The target is the methyltransferase type 11 domain-containing protein from Candidatus Peregrinibacteria, or possibly one domain of it.

Target sequence: MLDMVNAVAARNGSILEIGNVLSHYANVCHDVLDKYEKGTNVIHEDVVTYAPQKTYDLICSISTIEHVGWDEDPKDSLKIVRALQNLKQLLSPGGMLIVSVPIQYNPHMDELIASNAFLPEQHFFKRVSLSNIWKPVQKKEALSSMYNEPYPFGNAITIGVFEKDG

Starting binder sequence: MSSFTQELIKLGMIRQVLSGHFGDDPEARRRMVRIALRLLDTDDDEEAARFLEELREEMRRYEERRRRREQ

Co-folded model of the target and the binder:
Amino acid sequence: MLDMVNAVAARNGSILEIGNVLSHYANVCHDVLDKYEKGTNVIHEDVVTYAPQKTYDLICSISTIEHVGWDEDPKDSLKIVRALQNLKQLLSPGGMLIVSVPIQYNPHMDELIASNAFLPEQHFFKRVSLSNIWKPVQKKEALSSMYNEPYPFGNAITIGVFEKDG
Amino acid sequence: MSSFTQELIKLGMIRQVLSGHFGDDPEARRRMVRIALRLLDTDDDEEAARFLEELREEMRRYEERRRRREQ
């Protein structure tokens, strides 16, 4: 992820991160959208309604979208779909949206993945050790995994990719 | 598996720790992130198991403090 972000930044490309994640690893200069994160350098807007006067060459979201409409009261099962639609509209021509989510955290997210309604390109990985060792798997094997079992947090993830026509 | 995918997966684990129910206790959040980083950087399963137990203990302590505040 950081290498892709750095490559886009090196060509003066615009980058939006959904959720404040990369700043915990490196100094970042790109736009960060996080509805709840404390701090002065984060855009405090809802991902569904965020409407800037710019577009982005890269939009990335790391284990964040699965919380949309789920960590709320009342829950909103359609909010993820609206969020993804908004993010696609914010892409520049030839821009890329990359989203990773843990499987079996949000059942509405799982339904989108299972029905191929998440993003047109989906990749699946399963955790095979307590350390950070993962293997690529097929959708059915990923969706049969459990959250928090046998390892804490996600035991399978999906990475979704959307490339906007240029 | 590419280094991009491996890094994305590691970052996802840390985000899941950060997105837990620790938003009202930034010190507990920082401690849990530190433990999670050690868990993911070790290649020794016995050491990883110790860090996992430390992480679970931090989560239990946070939940106990939260429960007391809600009474």

All structures and binding effects here come from computation, not measurement.

## Variant 1

Problem: Is a binder with phenylalanine 4 to tryptophan, glycine 12 to alanine, serine 19 to threonine and leucine 52 to tyrosine predicted to improve on the starting design, our first reference?

Solution: No, it is a predicted step backward, with no reliable placement on the target. In the reference's first helix, Phe4 rests against target Met1, Met4 and Ile98, and Gly12 hydrogen-bonds through its backbone to target Ser63. Larger residues may crowd these sites, but no single change can be blamed.

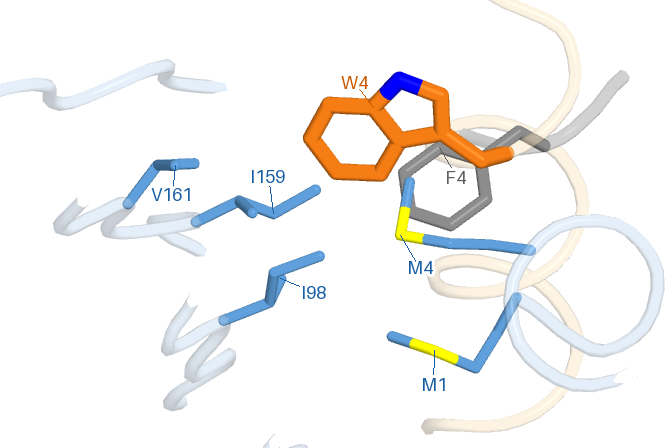
Phenylalanine 4 to tryptophan near target Met1, Met4 and Ile98, with the old side chain gray, the new one orange and target residues blue. Dashes in these pictures mark polar contacts in a single prediction; a bond that most other predictions lack is treated as absent in the text.

## Variant 2

Problem: Would methionine 13 to isoleucine in the first helix, with valine 33 to alanine in the second, make the binder hold on more firmly?

Solution: Yes, it is predicted to hold more firmly, and becomes the reference. Met13 lay against target Phe153, whereas the branched Ile13 meets Trp134 and Gly154. Binder Gln6 also gains a backbone hydrogen bond to target Asn132. Position 33 makes no lasting contact either way, so Ile13 is the likelier cause, though it is not tested alone.

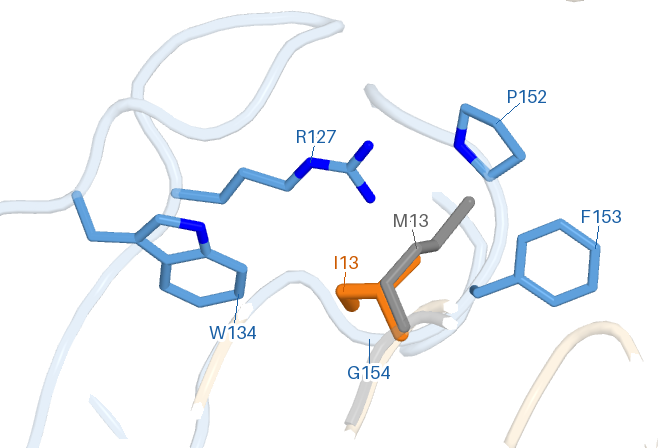
Methionine 13 to isoleucine near target Trp134, Phe153 and Gly154.

## Variant 3

Problem: Do lysine 10 to alanine, glycine 12 to serine, arginine 29 to glutamate and alanine 33 to valine together reduce binding?

Solution: Yes, predicted binding falls sharply, and the reference stays. No dependable complex emerges. Alanine lacks the reach that lets Lys10 lean on target Asn132, and Glu29 would put a negative charge near target Glu37. Either could hurt, but their effects cannot be separated from the others.

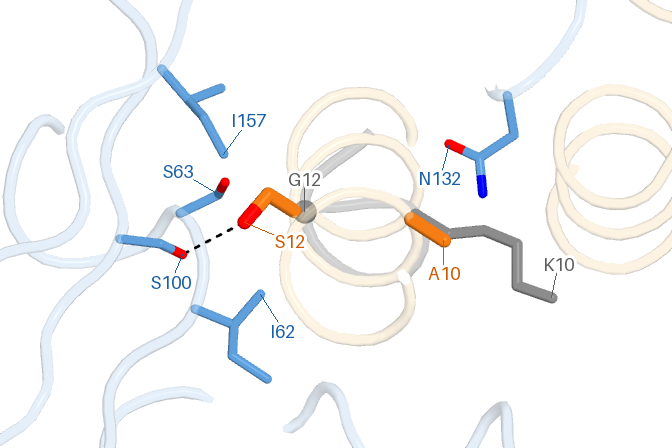
Glycine 12 to serine and lysine 10 to alanine near target Ser63, Ser100 and Asn132.

## Variant 4

Problem: How do glutamate 7 to aspartate, leucine 8 to valine and leucine 52 to valine affect binding?

Solution: They erode predicted binding and are dropped. Leu8 reaches from the first helix to target Met1, Ile62, Ser100 and Ile159, but valine keeps only Met1 and Ile159. In the third helix, Val52 retains target Pro152 but loses Leu130. Position 7 stays marginal. The shorter nonpolar side chains probably leave gaps.

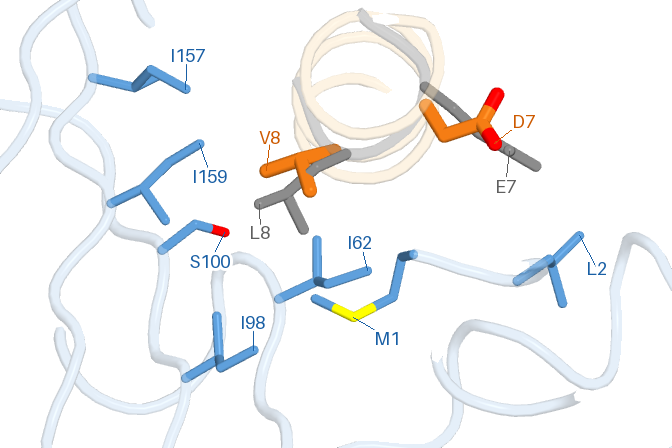
Leucine 8 to valine and glutamate 7 to aspartate near target Met1, Ile62, Ser100 and Ile159.

## Variant 5

Problem: Is binding compromised by glutamate 7 to tryptophan and alanine 48 to serine?

Solution: Yes, modelled binding is compromised, so the reference stands. Glu7 only grazes target Met1 and Leu2, while Trp7 lies against both and reaches Leu22. In the third helix, Ser48 still meets target Leu130, though its hydroxyl may suit that nonpolar neighbor less well. Binder Leu40 loses target Ser131. Added contact evidently does not guarantee a gain.

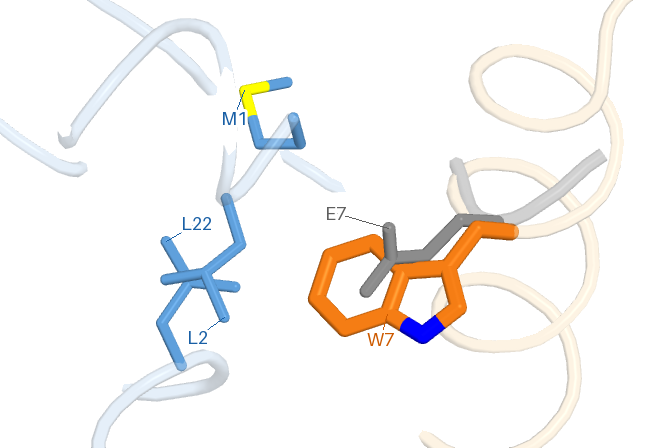
Glutamate 7 to tryptophan near target Met1, Leu2 and Leu22.

## Variant 6

Problem: Is the variant with leucine 11 to methionine and isoleucine 14 to phenylalanine, both in the first helix, an improvement on the reference?

Solution: No, it is predicted to bind less well and is set aside. Met11 keeps target Tyr25 and Ile62 and adds Leu22, but Phe14 trades Tyr25 for His24. Binder Gln6 and Lys10 both lose target Asn132, suggesting that the helix shifts to accommodate the new side chains.

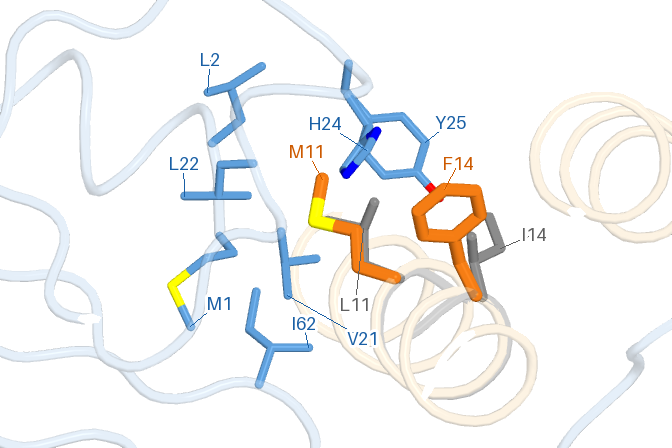
Leucine 11 to methionine and isoleucine 14 to phenylalanine near target Leu22, His24, Tyr25 and Ile62.

## Variant 7

Problem: With phenylalanine 4 to leucine, glutamine 16 to valine and leucine 55 to phenylalanine, would the binder grip more firmly?

Solution: No, the predicted grip is far weaker, with no trustworthy pose, and the reference remains. Gln16, in the first helix, hydrogen-bonds to target Ser63 and the Gly154 backbone while resting against Pro102 and Phe153. Valine's side chain cannot make those bonds. That is a plausible cause, although replacing Phe4 beside target Met1 and Met4, or enlarging Leu55 near Phe153, may contribute.

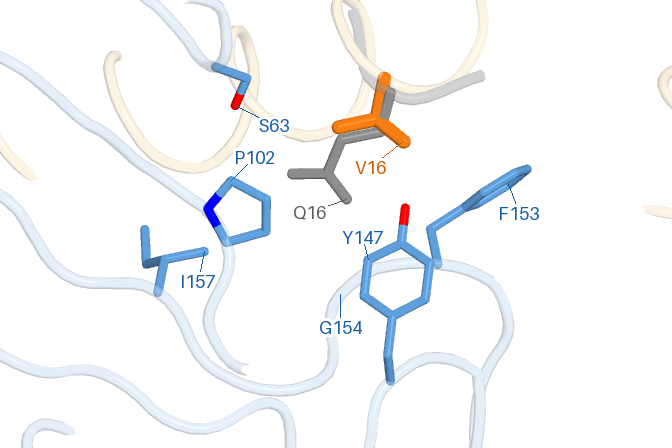
Glutamine 16 to valine near target Ser63, Pro102, Phe153 and Gly154.

## Variant 8

Problem: Does arginine 15 to glutamine, in the first helix, reduce binding?

Solution: No, it increases predicted binding, making this the new reference. Gln15 keeps arginine's packing against target Val21 and Ser63, but gives up salt bridges to Asp34 and Glu37 and a hydrogen bond to Thr64. The contacts do not explain the gain; perhaps a smaller, neutral side chain is easier to bury here.

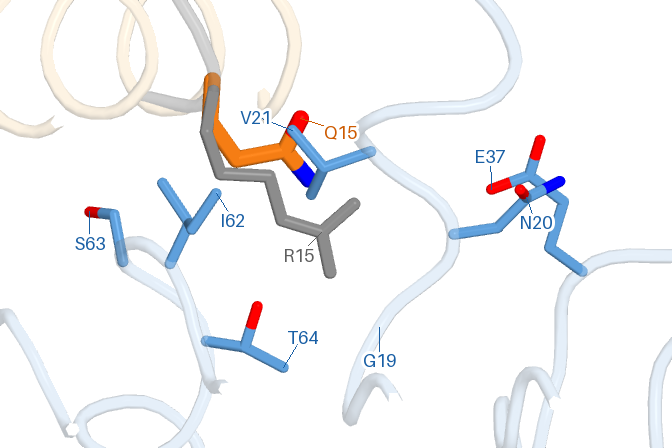
Arginine 15 to glutamine near target Val21, Glu37, Ser63 and Thr64.

## Variant 9

Problem: What happens to binding with leucine 11 to isoleucine, isoleucine 13 to phenylalanine and isoleucine 14 to phenylalanine?

Solution: Predicted binding erodes badly, and none is kept. Ile11 holds target Tyr25 and Ile62 but swaps Leu2 for Leu22. Phe13 leaves Trp134 and Gly154 for Phe153, and Phe14 again leaves Tyr25 for His24. The aromatic rings may be too bulky for the sites that isoleucine occupies.

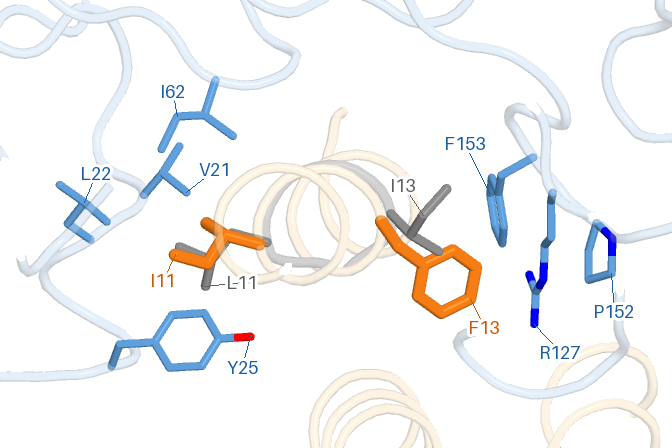
Leucine 11 to isoleucine and isoleucine 13 to phenylalanine near target Leu22, Tyr25, Ile62 and Phe153.

## Variant 10

Problem: Do leucine 8 to isoleucine, isoleucine 9 to methionine, glutamine 15 to glutamate and leucine 40 to alanine compromise binding?

Solution: Yes, severely in the prediction, which finds no reliable pose. The reference is unchanged. The changes affect Leu8 against target Ile62 and Ile159, Ile9 against Phe125, Trp134 and Ile157, and Leu40 against Ser131 and Asn132. Glu15 also brings a negative charge near target Asp34 and Glu37. Any of these could be responsible.

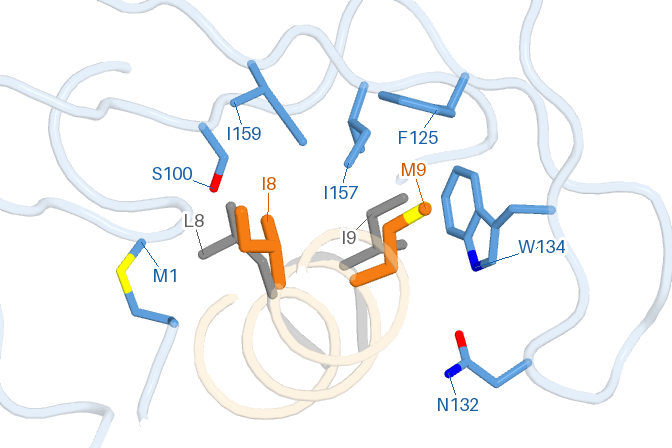
Leucine 8 to isoleucine and isoleucine 9 to methionine near target Phe125, Trp134, Ile157 and Ile159.

## Variant 11

Problem: Does leucine 40 to glutamine, in the second helix, improve on the reference?

Solution: No, it is a large predicted step backward and is discarded. Leu40 sits against target Ser131 and Asn132, with a hydrogen bond between its backbone and that of Asn132. Gln40 loses all this and only brushes target Tyr25. Leucine's nonpolar bulk probably holds the backbone in position against this target loop.

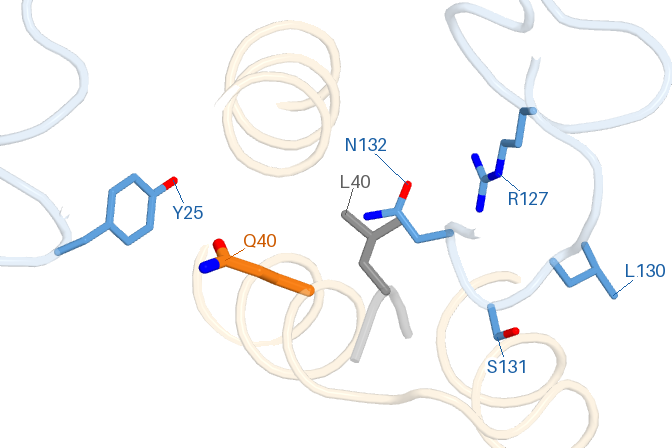
Leucine 40 to glutamine near target Tyr25, Ser131 and Asn132.

## Variant 12

Problem: Would glutamate 7 to methionine, isoleucine 13 to methionine and leucine 40 to valine tighten the binder's hold?

Solution: No, the computed hold is looser, so the reference stays. Met7 moves from target Leu2 to Tyr25, and Met13 trades Trp134 and Gly154 for Arg127 and Phe153. Val40 only skims Tyr25 and Asn132, without the backbone bond. This suggests that position 40 needs leucine's reach as well as its nonpolar character, though the other changes may share the blame.

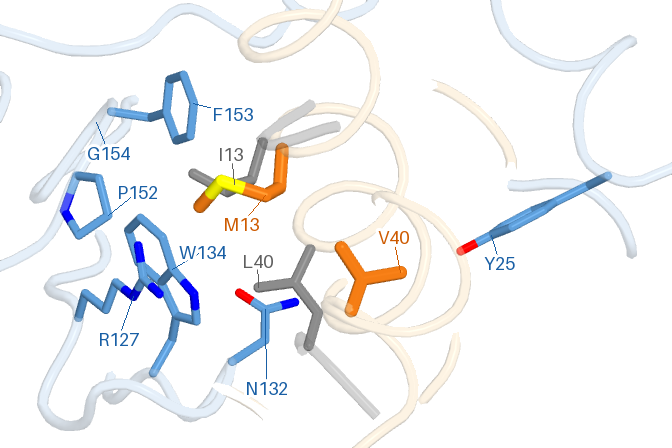
Isoleucine 13 to methionine and leucine 40 to valine near target Arg127, Asn132, Trp134 and Phe153.

## Variant 13

Problem: Does glutamine 16 to threonine reduce binding?

Solution: Yes, it greatly reduces predicted binding, leaves no credible pose and is rejected. This lone change shows how much the model depends on Gln16. Threonine is polar but, like valine, short and branched, so it probably cannot bridge target Ser63 and Gly154 as glutamine's amide does.

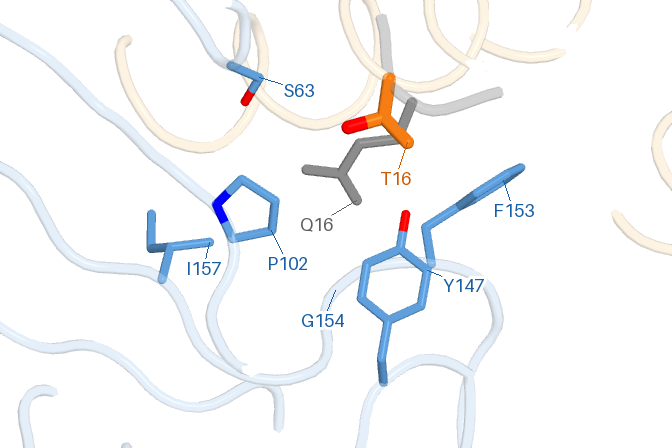
Glutamine 16 to threonine near target Ser63, Pro102, Phe153 and Gly154.

## Variant 14

Problem: How is binding affected by methionine 1 to leucine, isoleucine 9 to leucine and glycine 12 to serine?

Solution: Together they boost predicted binding and become the reference. At the binder's tip, Leu1 keeps target Phe125 and Trp134 and adds Pro136. Leu9 preserves isoleucine's contacts. Where Gly12 scarcely met target Ile62 and Ser63, Ser12 hydrogen-bonds to Ser100. That bond may help, but Ser12 also appears in the much weaker variant 3, so its value may depend on the accompanying changes.

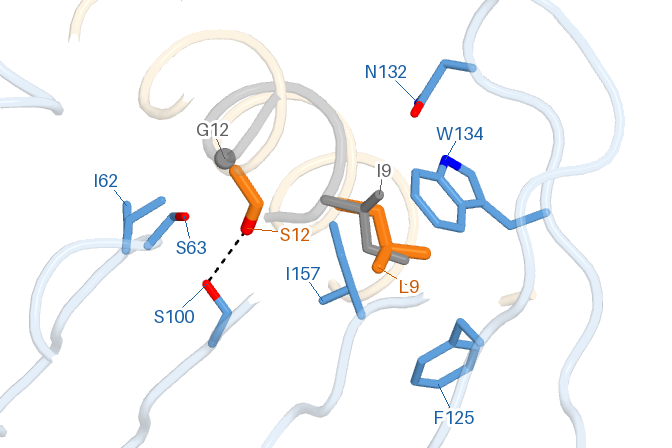
Isoleucine 9 to leucine and glycine 12 to serine near target Ser100, Phe125, Trp134 and Ile157.

## Variant 15

Problem: Does combining glycine 20 to glutamine, phenylalanine 22 to tyrosine, glutamate 27 to aspartate and leucine 39 to methionine compromise binding?

Solution: It does not; predicted binding strengthens, and this becomes the reference. Gln20 gives the first helix a new contact with target Phe153, and should favor a helix more than glycine does. Tyr22, in a loop, just reaches target His67 and Asp71. In the second helix, Asp27 makes no lasting contact and Met39 keeps target Leu130. Binder Gln15 gains a hydrogen bond to target Thr64. The credit belongs to the group.

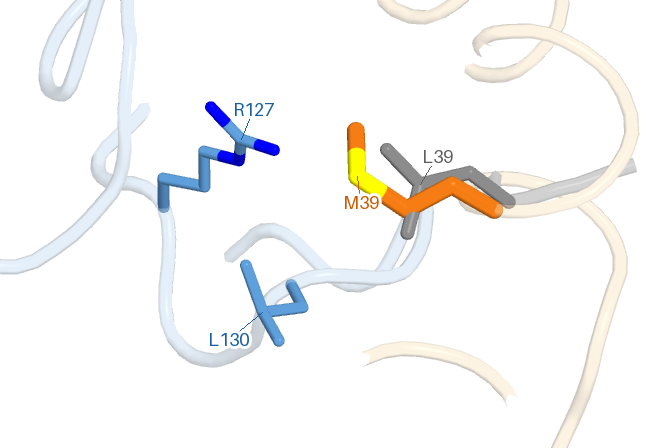
Leucine 39 to methionine near target Arg127 and Leu130.

## Variant 16

Problem: Is leucine 52 to lysine, in the third helix, an improvement?

Solution: No, predicted binding is on par, and the reference keeps leucine. Lys52 still lies against target Leu130 and Pro152, probably because its long hydrocarbon stem substitutes for leucine while its charge stays in water.

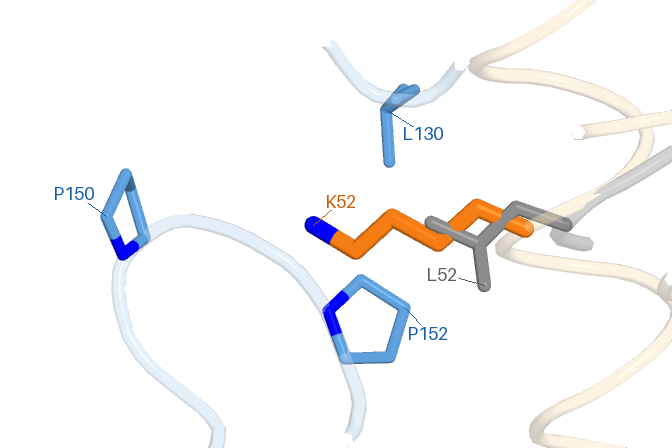
Leucine 52 to lysine near target Leu130, Pro150 and Pro152.

## What the target wants

The best design is variant 15, which carries the changes from variants 2, 8 and 14 as well as its own. It is predicted to bind far better than the start, in a confidently modelled complex.

Final binder sequence: LSSFTQELLKLSIIQQVLSQHYGDDPDARRRMARIALRMLDTDDDEEAARFLEELREEMRRYEERRRRREQ

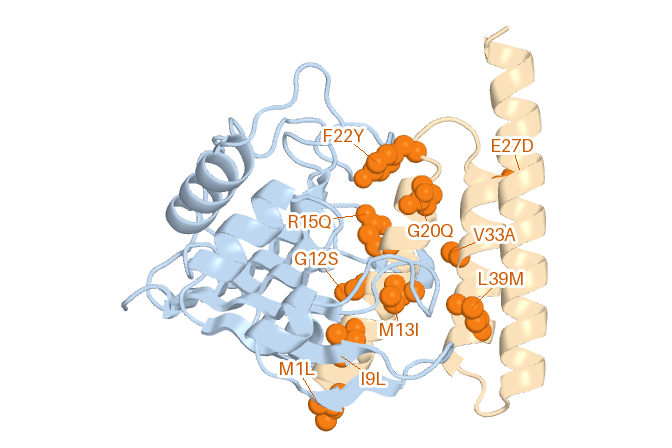
The whole final complex, with the target pale blue, the binder pale orange and side chains that differ from the start as orange spheres.

The predictions favor a first helix with a well-fitted nonpolar face: Phe4 against target Met4 and Ile98, Leu8 against Ile62 and Ile159, Leu9 and Ile13 against Trp134, and Leu11 and Ile14 against Tyr25. Beside it they favor neutral polar residues: Ser12 bonding to target Ser100, Gln15 to Thr64, and Gln16 to Ser63 and Gly154. The second helix needs Leu40 against target Ser131 and Asn132, while position 52 accepts leucine or lysine.

The clearest things to avoid are a short side chain at binder position 16 and a polar one at 40. With less certainty, because they come in combinations, the predictions also disfavor smaller residues at 8 and 40, aromatic rings at 13 and 14, and negative charges at 15 and 29.